# A nanobody's interface with a phage tail assembly protein

The target is a phage tail assembly protein from Pseudomonadota: MNQTHSQQIIAGHITVQLRQATTFNGVLRDSLTLRAPLVRDIRNAQRLTSDETEREMQLFASLAEVSVAELEGMAWRDYRRLQEAYFRLAADDDTGAGPTAPIAATAG

The starting nanobody, numbered sequentially along its chain, is: QVQLVESGGGSVQAGGSLRLSCAASGYTSRIYGMGWFRQAPGKEREGVAALNRIFGTTYYADSVKGRFTVSLDNAKNTVYLQMNSLKPEDTALYYCAALKFATNEALDESLYDYWGQGTQVTVSA

Modelled complex:
């Protein structure tokens, strides 16, 4: 059950469990939910800045309906989990696992 | 847990073309971007080209701009380096590498966590 900490995609959303609870929209949360990106979300982030770190944060803030400042308050390990969840949501032809990569079977 | 396998290296005359491929496998959802690096005998390894997977931004060393093109096939988790108008100075061992973090410093090898074994490119005068 807990071997990979895989997040499931439910109705086009993925919920990330936070190891360090963080305040979003005035509420202390132990999870954050991303919606699937639209083309508009990508284009909006691209237009805001040429800084790739800022672009990513703007995109994720939009998908999670939080502010960039709130994302900056996340523990780094939780932010990395948000990035992993994004790629699972954005996958073209599967639910976030690469076509060759069962996650648990390849871990050392 | 990401494996990178390069292919497509070989020998070519100056002015020729080669296309390198790098297939990524394993837990690829941790990869923000991919890049190509090269090391000629007796020289420091240097960044050649890179791209990120979210926004598609590409980066090129000045020495290869206009001649090399980096691209990605999302369905195959494969990055390519199309090398045209090759010069003897392009002779090197070419490495594929994967980057976990957003950055504009996509040609800085110190930021890359996963590396392939390299494929040799030799360009004869």
């Amino acid at each position: 059950m807990n071997q990979t900490h895989s997040q499931q995609i439910i109705a086009g959303h993925i919920t990330v469990q936070l190891r360090q609870a963080t305040t979003f929209n005035g509420v202390l949360r132990d999870s954050l939910t991303l919606r699937a990106p639209l083309v508009r979300d990508i284009r909006n982030a691209q237009r805001l800045t040429s800084d790739e770190t800022e672009r990513e944060m703007q995109l994720f803030a939009s998908l999670a309906e939080v502010s960039v400042a709130e994302l900056e308050g996340m523990a780094w390990r939780d932010y990395r989990r948000l990035q992993e969840a994004y790629f699972r949501l954005a996958a073209d032809d599967d639910t976030g696992a690469g076509p060759t990569a069962p996650i648990a079977a390849t871990a050392g | 847990q990401v494996q990178l396998v390069e292919s497509g290296g070989g020998s070519v005359q100056a002015g020729g073309s080669l296309r390198l491929s790098c297939a990524a496998s394993g837990y690829t959802s941790r990869i923000y971007g991919m890049g190509w690096f090269r090391q000629a005998p007796g020289k420091e390894r240097e960044g050649v080209a890179a791209l990120n997977r979210i926004f598609g931004t590409t980066y090129y060393a000045d020495s290869v701009k206009g001649r090399f093109t980096v691209s990605l096939d999302n369905a195959k988790n494969t990055v390519y380096l199309q090398m045209n108008s090759l010069k003897p100075e392009d002779t090197a061992l070419y490495y594929c590498a994967a980057l976990k973090f957003a950055t504009n410093e996509a040609l800085d090898e110190s930021l890359y966590d996963y590396w392939g074994q390299g494929t040799q490119v030799t360009v004869s005068a």

Every structure and binding effect here, however believable, is computed rather than measured.

## CDR2 and the target's helices

What does Y32I/F55Y/Y59W/T103D do to the starting design, our first running best? It comes out far behind in the prediction. The binder's F55, in CDR2, ordinarily nestles among target I42, A45, Q46, R55, E56 and L59, and tyrosine brings a hydroxyl to that partly hydrophobic site. Isoleucine cannot make the hydrogen bond from binder Y32 to target E52, while T103D adds negative charge nearby. The variant cannot be placed reliably, so these are only possible causes.

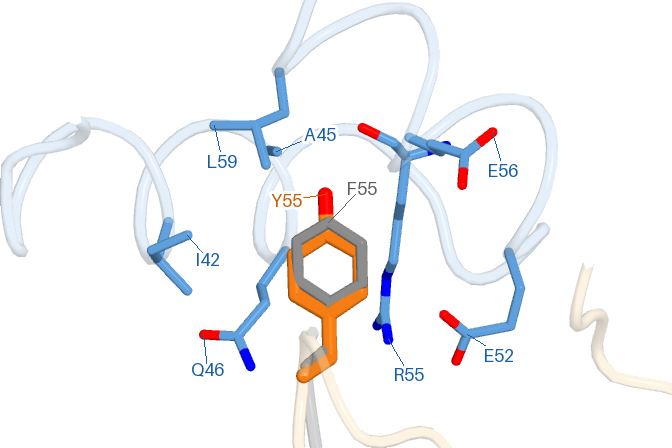
F55Y is laid onto the earlier pose near target I42, Q46 and L59, with the old side chain gray, the new one orange and target residues blue. The close-ups each come from a single predicted structure, whose polar contacts are dashed; some don't hold up in repeat predictions, and the text doesn't count them.

How does I54Y/F101L fare? The pair is computed to be strongly unfavorable, with no dependable binding geometry. In the running best, I54 rests against target E56, Y86 and F87, and F101 in CDR3 lies against target W76 and R80. Tyrosine may be too bulky for the first site, or leucine may cover the second less well than a flat ring.

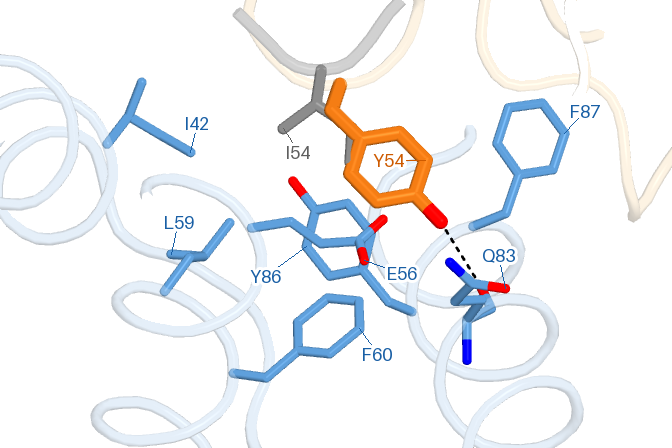
I54Y is shown with target E56, F60, Y86 and F87.

And what of Y32F/R53K/Y59E? This variant falls far behind in the prediction. Phenylalanine lacks the hydroxyl that binder Y32 can offer target E52, and lysine lacks the flat guanidinium of binder R53, which leans on target F87. Y59E also puts an acid near target E52. With the new pose uncertain, none of these can be singled out.

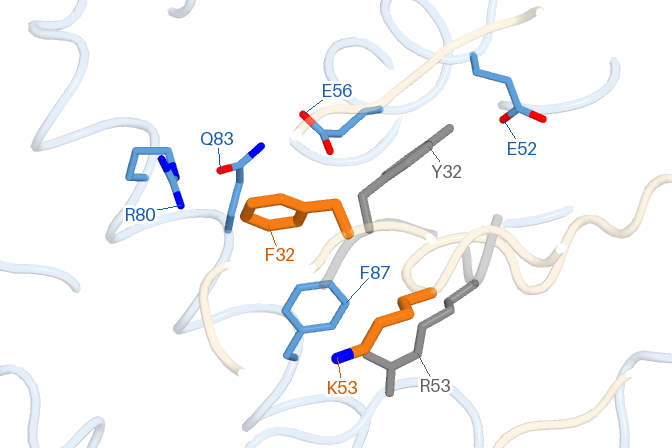
Y32F and R53K appear with target E52, E56 and F87.

Where does Y32F/Y59N/N104R land? It is computed to be highly unfavorable and finds no convincing position on the target. The binder's N104, in CDR3, sits against target D51 and E52 and hydrogen-bonds to the backbone of target S50 and E52. Arginine might seem suited to those acids, but backbone bonds demand precise reach, which a longer side chain may overshoot. The hydroxyl of binder Y32 is missing again too.

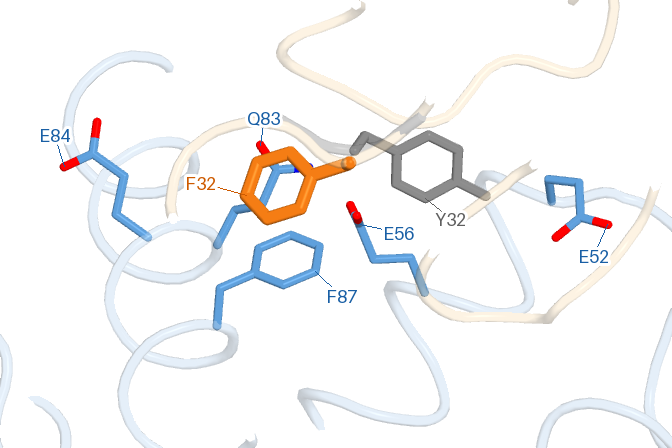
Y32F is overlaid on the earlier pose beside target E52, E56 and Q83.

## CDR1 and the neighboring loops

What happens with G26Y/R30F/F55W/Y59R? The prediction puts it far behind the running best, leaving its placement unresolved. In CDR1, R30F gives up a salt bridge with target E84, and G26Y puts a ring where a flexible glycine only grazes target T100. Tryptophan may also overfill the site that binder F55 occupies beside target I42 and L59.

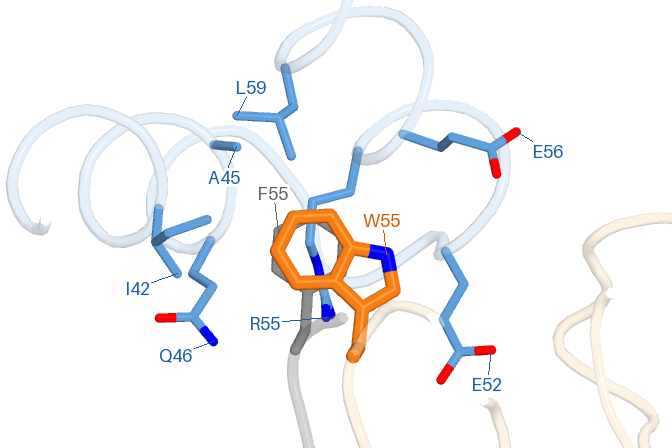
F55W is drawn among target I42, A45, R55 and L59.

What should we expect from R30H/Y32K/F101L? Together they are computed to be very unfavorable. Lysine at binder position 32 could in principle pair with target E52, but no trustworthy pose emerges to support that. Histidine, short and mostly neutral, is unlikely to keep the salt bridge to target E84, and F101L again removes the ring beside target W76.

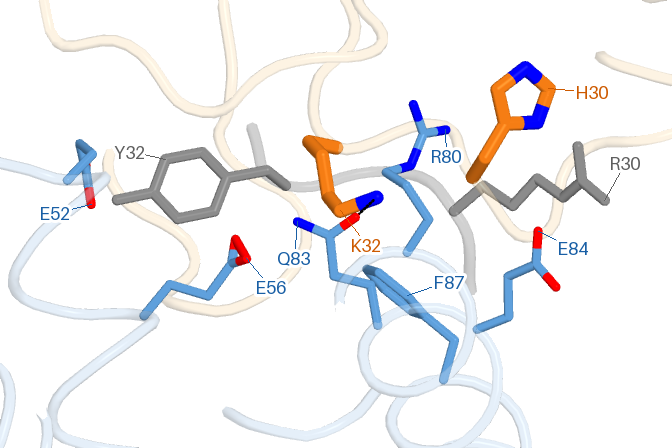
Y32K and R30H are shown with target E52, R80 and E84.

How about I31L/N52R/F55L? It comes out well behind in the prediction, a large setback, and the starting design remains the running best. Binder I31 only brushes target F87, whereas binder N52 hydrogen-bonds to target E52. Arginine may be too long there or be repelled by target R55, and leucine may underfill the site of binder F55. The modelled complex is too uncertain to decide.

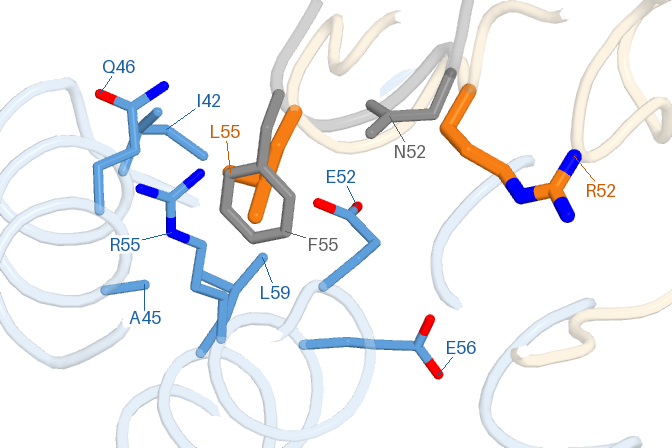
F55L and N52R appear beside target I42, E52, R55 and L59.

What does S29L/R30K/Y32W/K100T bring? It comes out ahead in the prediction and becomes the running best. Where binder S29 hardly reaches the surface, leucine settles against target F87 and R88. Binder W32 trades tyrosine's hydrogen bond to target E52 for packing against that residue and a hydrogen bond to target E56.

The binder's R30 and K100 both hold positive charge near target R80, and the replacements remove those close approaches, at the price of the salt bridge to target E84. Added packing and less repulsion plausibly explain the gain, though the credit cannot be divided.

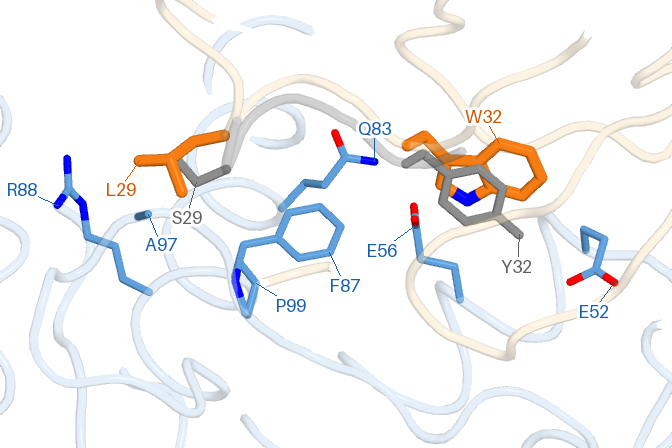
S29L and Y32W are drawn with target E52, E56, F87 and R88.

## Around target E52 and R55

With those replacements carried forward, how does R53Y/F55L/F101V do? It is computed to be severely unfavorable, and no clear pose results. The variant changes the binder's R53 beside target F87 and removes the rings facing target I42 and L59 on one side and target W76 on the other. Smaller aliphatic side chains probably cover these surfaces less completely.

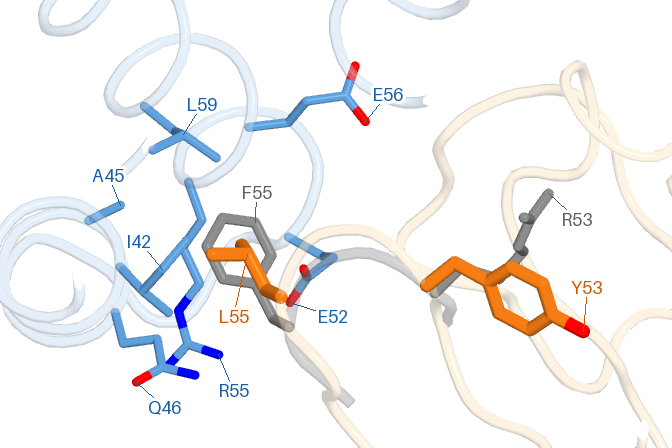
F55L and R53Y are shown with target I42, Q46, E56 and L59.

Which way does I31V/N52E/L111V go? It is computed to be favorable, and all three replacements join the running best. The binder's new E52 gives up asparagine's hydrogen bond to the target's E52 and sits close to that like charge, but it forms a salt bridge with target R55, which may outweigh the repulsion.

Binder V31 skims target F87 as isoleucine does, and binder position 111 makes no lasting contact either way. Elsewhere, framework N74 meets target A97, binder F55 loses its contact with target E56 and its backbone hydrogen bond to target Q46, and binder T57 stops resting on target E52.

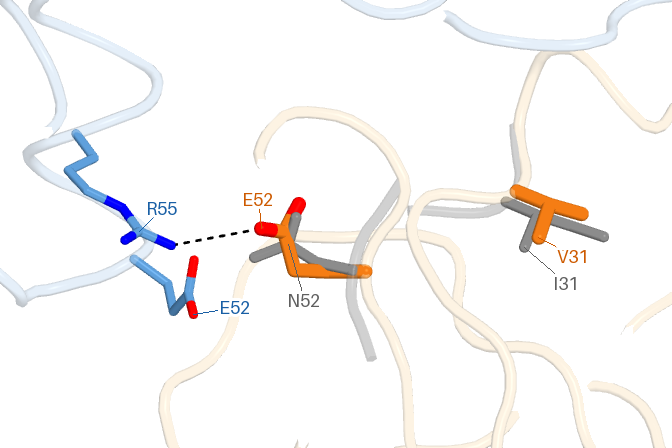
N52E and I31V appear with target E52 and R55.

What follows from Y27I/E52Y/F55L/Y59R? It lands far behind in the prediction. Binder Y27 loses its hydrogen bond and packing with target E84, and binder Y59 its hydrogen bond to target E52; neither successor holds a steady contact. Binder Y52 lies against target E52 but forfeits the salt bridge to target R55.

Binder L55 keeps target I42 and R55 and makes a backbone hydrogen bond to target Q46, yet no longer packs against target A45 or L59. Binder K30 and W32 gain contacts while L29, T100 and A102 lose some, so the cost seems spread across the interface.

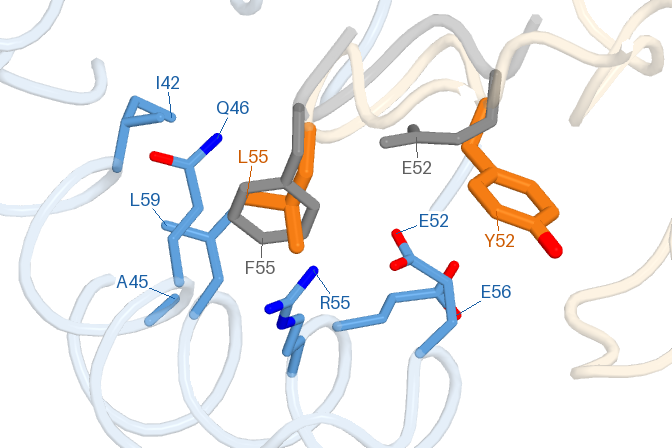
F55L and E52Y are drawn among target I42, A45, E52, R55 and L59.

What if the replacements are I54K/A102E? The variant is computed to be strongly unfavorable and has no settled pose. Binder I54 by now contacts target E56, F60, Y86 and F87. Lysine might pair with the acid, but burying a charge among aromatic rings is generally costly. Binder A102 lies against target E52, which would probably repel a glutamate.

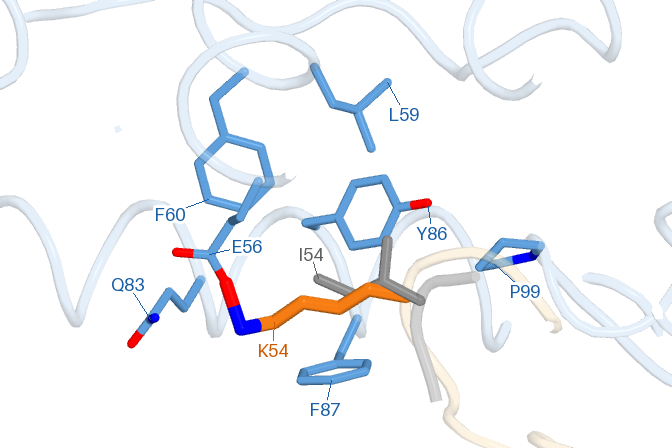
I54K is shown beside target E56, F60, Y86 and F87.

How does T57S/Y59F compare? It comes out ahead in the prediction and is kept as the running best. Serine, a methyl group smaller than threonine, retains the hydrogen bond to target R55 and adds one to target E52. Binder F59 now lies against that glutamate instead of hydrogen-bonding to it, so the two CDR2 positions may divide the work better.

Meanwhile, binder F55 regains target E56, binder A102 moves its contact from target E52 to T53, and the framework contact with target A97 disappears.

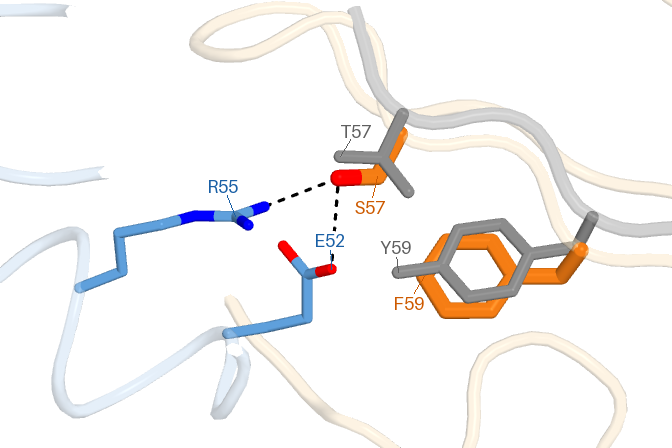
T57S and Y59F appear beside target E52 and R55.

## From target F87 across the interface

What is the effect of Y27N/L29Y? It comes out about level in the prediction, so the running best stays. Asparagine loses the hydrogen bond and packing that binder Y27 has with target E84, while binder Y29 covers that glutamate as well as target F87 and R88. The pose shifts, parting binder K30 from target E84 and binder F55 from target E56. Gains and losses may simply cancel.

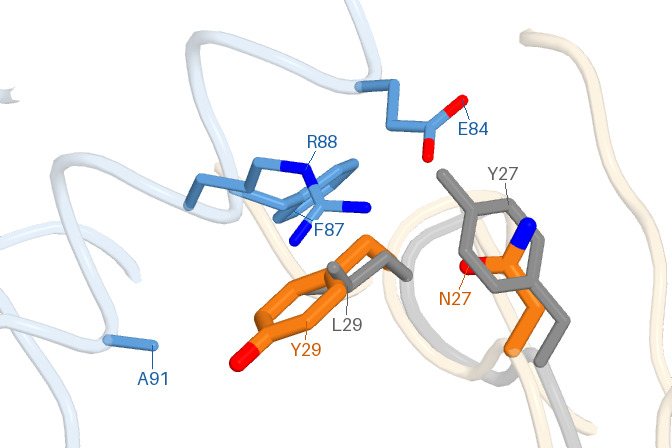
L29Y and Y27N are drawn with target E84, F87 and R88.

And L29E/V31T? This pair is computed to be markedly worse, a strongly unfavorable change. Glutamate might be expected to pair with target R88, yet it makes only glancing contact, and leucine's packing against target F87 and R88 is gone. Binder T31, like valine, scarcely reaches target F87, and binder F55 loses target E56. Since leucine and tyrosine both pack at position 29, nonpolar surface seems more useful there than negative charge.

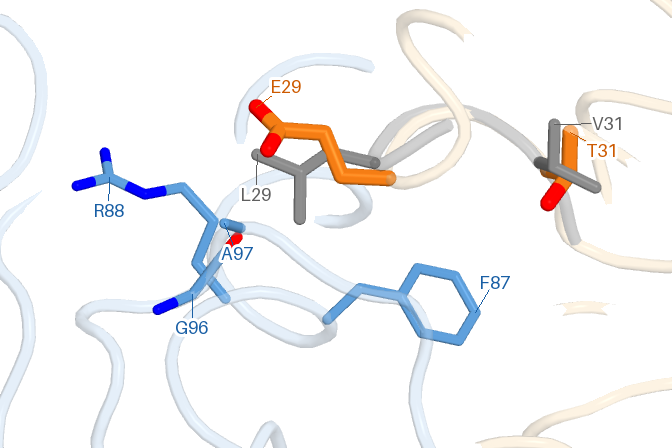
L29E and V31T are shown with target F87 and R88.

Where does V31F/E52V stand? It trails far behind in the prediction, without a reliable placement. Valine at binder position 52 removes the like charge near target E52, but also the salt bridge to target R55, consistent with that bridge being worth its cost. Alternatively, a large ring at binder position 31 may crowd the loop beside target F87.

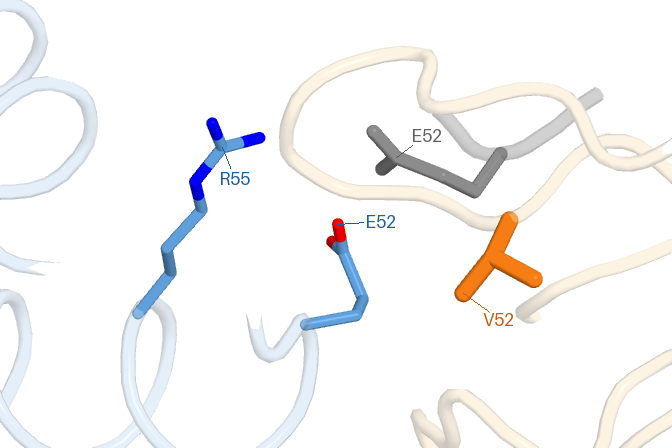
The binder's E52V appears with target E52 and R55.

What does V31M/W32R/I54N/G56Y produce? It is computed to be highly unfavorable, and its binding geometry is uncertain. Asparagine puts a polar amide where binder I54 meets the target's aromatic rings, and arginine removes the indole lying against target E52. Binder G56 has only faint contact with target P102 and A104, but losing glycine could strain CDR2.

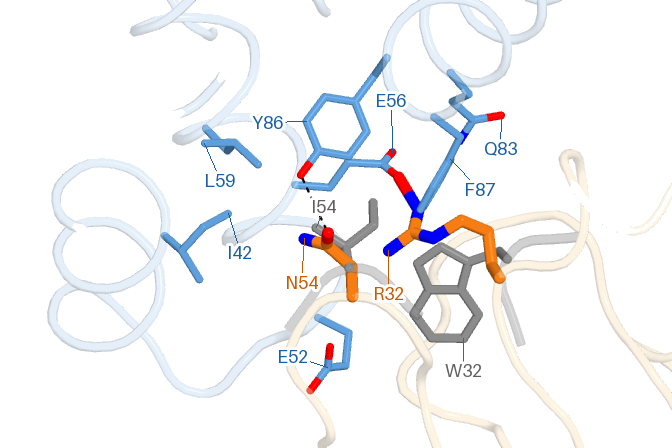
I54N and W32R are drawn with target E52, E56, Y86 and F87.

## The interface as a whole

The overall best carries S29L/R30K/I31V/Y32W/N52E/T57S/Y59F/K100T/L111V. It comes out far ahead of the start in the prediction, with an interface modelled at moderate confidence.

Its sequence is: QVQLVESGGGSVQAGGSLRLSCAASGYTLKVWGMGWFRQAPGKEREGVAALERIFGSTFYADSVKGRFTVSLDNAKNTVYLQMNSLKPEDTALYYCAALTFATNEALDESVYDYWGQGTQVTVSA

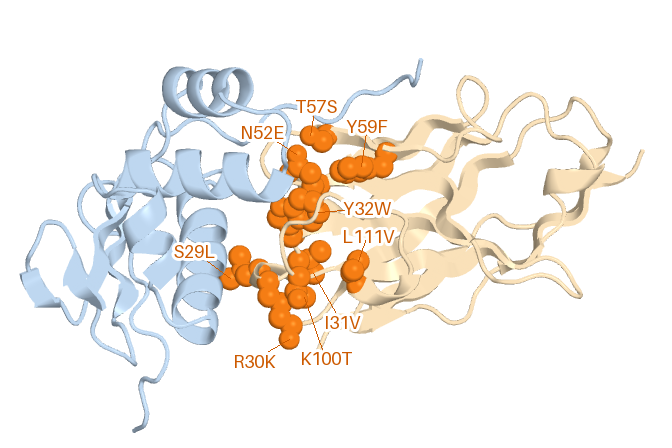
The whole final complex shows the target in pale blue, the binder in pale orange and the side chains that differ from the start as orange spheres.

What, then, does this target want? The predictions favor a hydrophobic center in CDR2, with binder I54 against target F60, Y86 and F87, and binder F55 against target I42, A45 and L59. Around the target's E52 and R55, they favor an acid at binder position 52, a small hydroxyl side chain at 57 and aromatic rings at 32 and 59.

In CDR1, the favored design has Y27 on target E84 and L29 on target F87 and R88, though tyrosine at 29 with asparagine at 27 does about as well. In CDR3 it has neutral T100 hydrogen-bonding to target R80, F101 on target W76, small A102 on target T53, and N104 bonding to target D51 and the backbone of target E52.

The predictions disfavor variants that resize binder F55, shrink F101, put polar or bulky residues at 54, or add acids at 29, 59, 102 or 103. Because every variant combines replacements, each of these preferences remains an inference.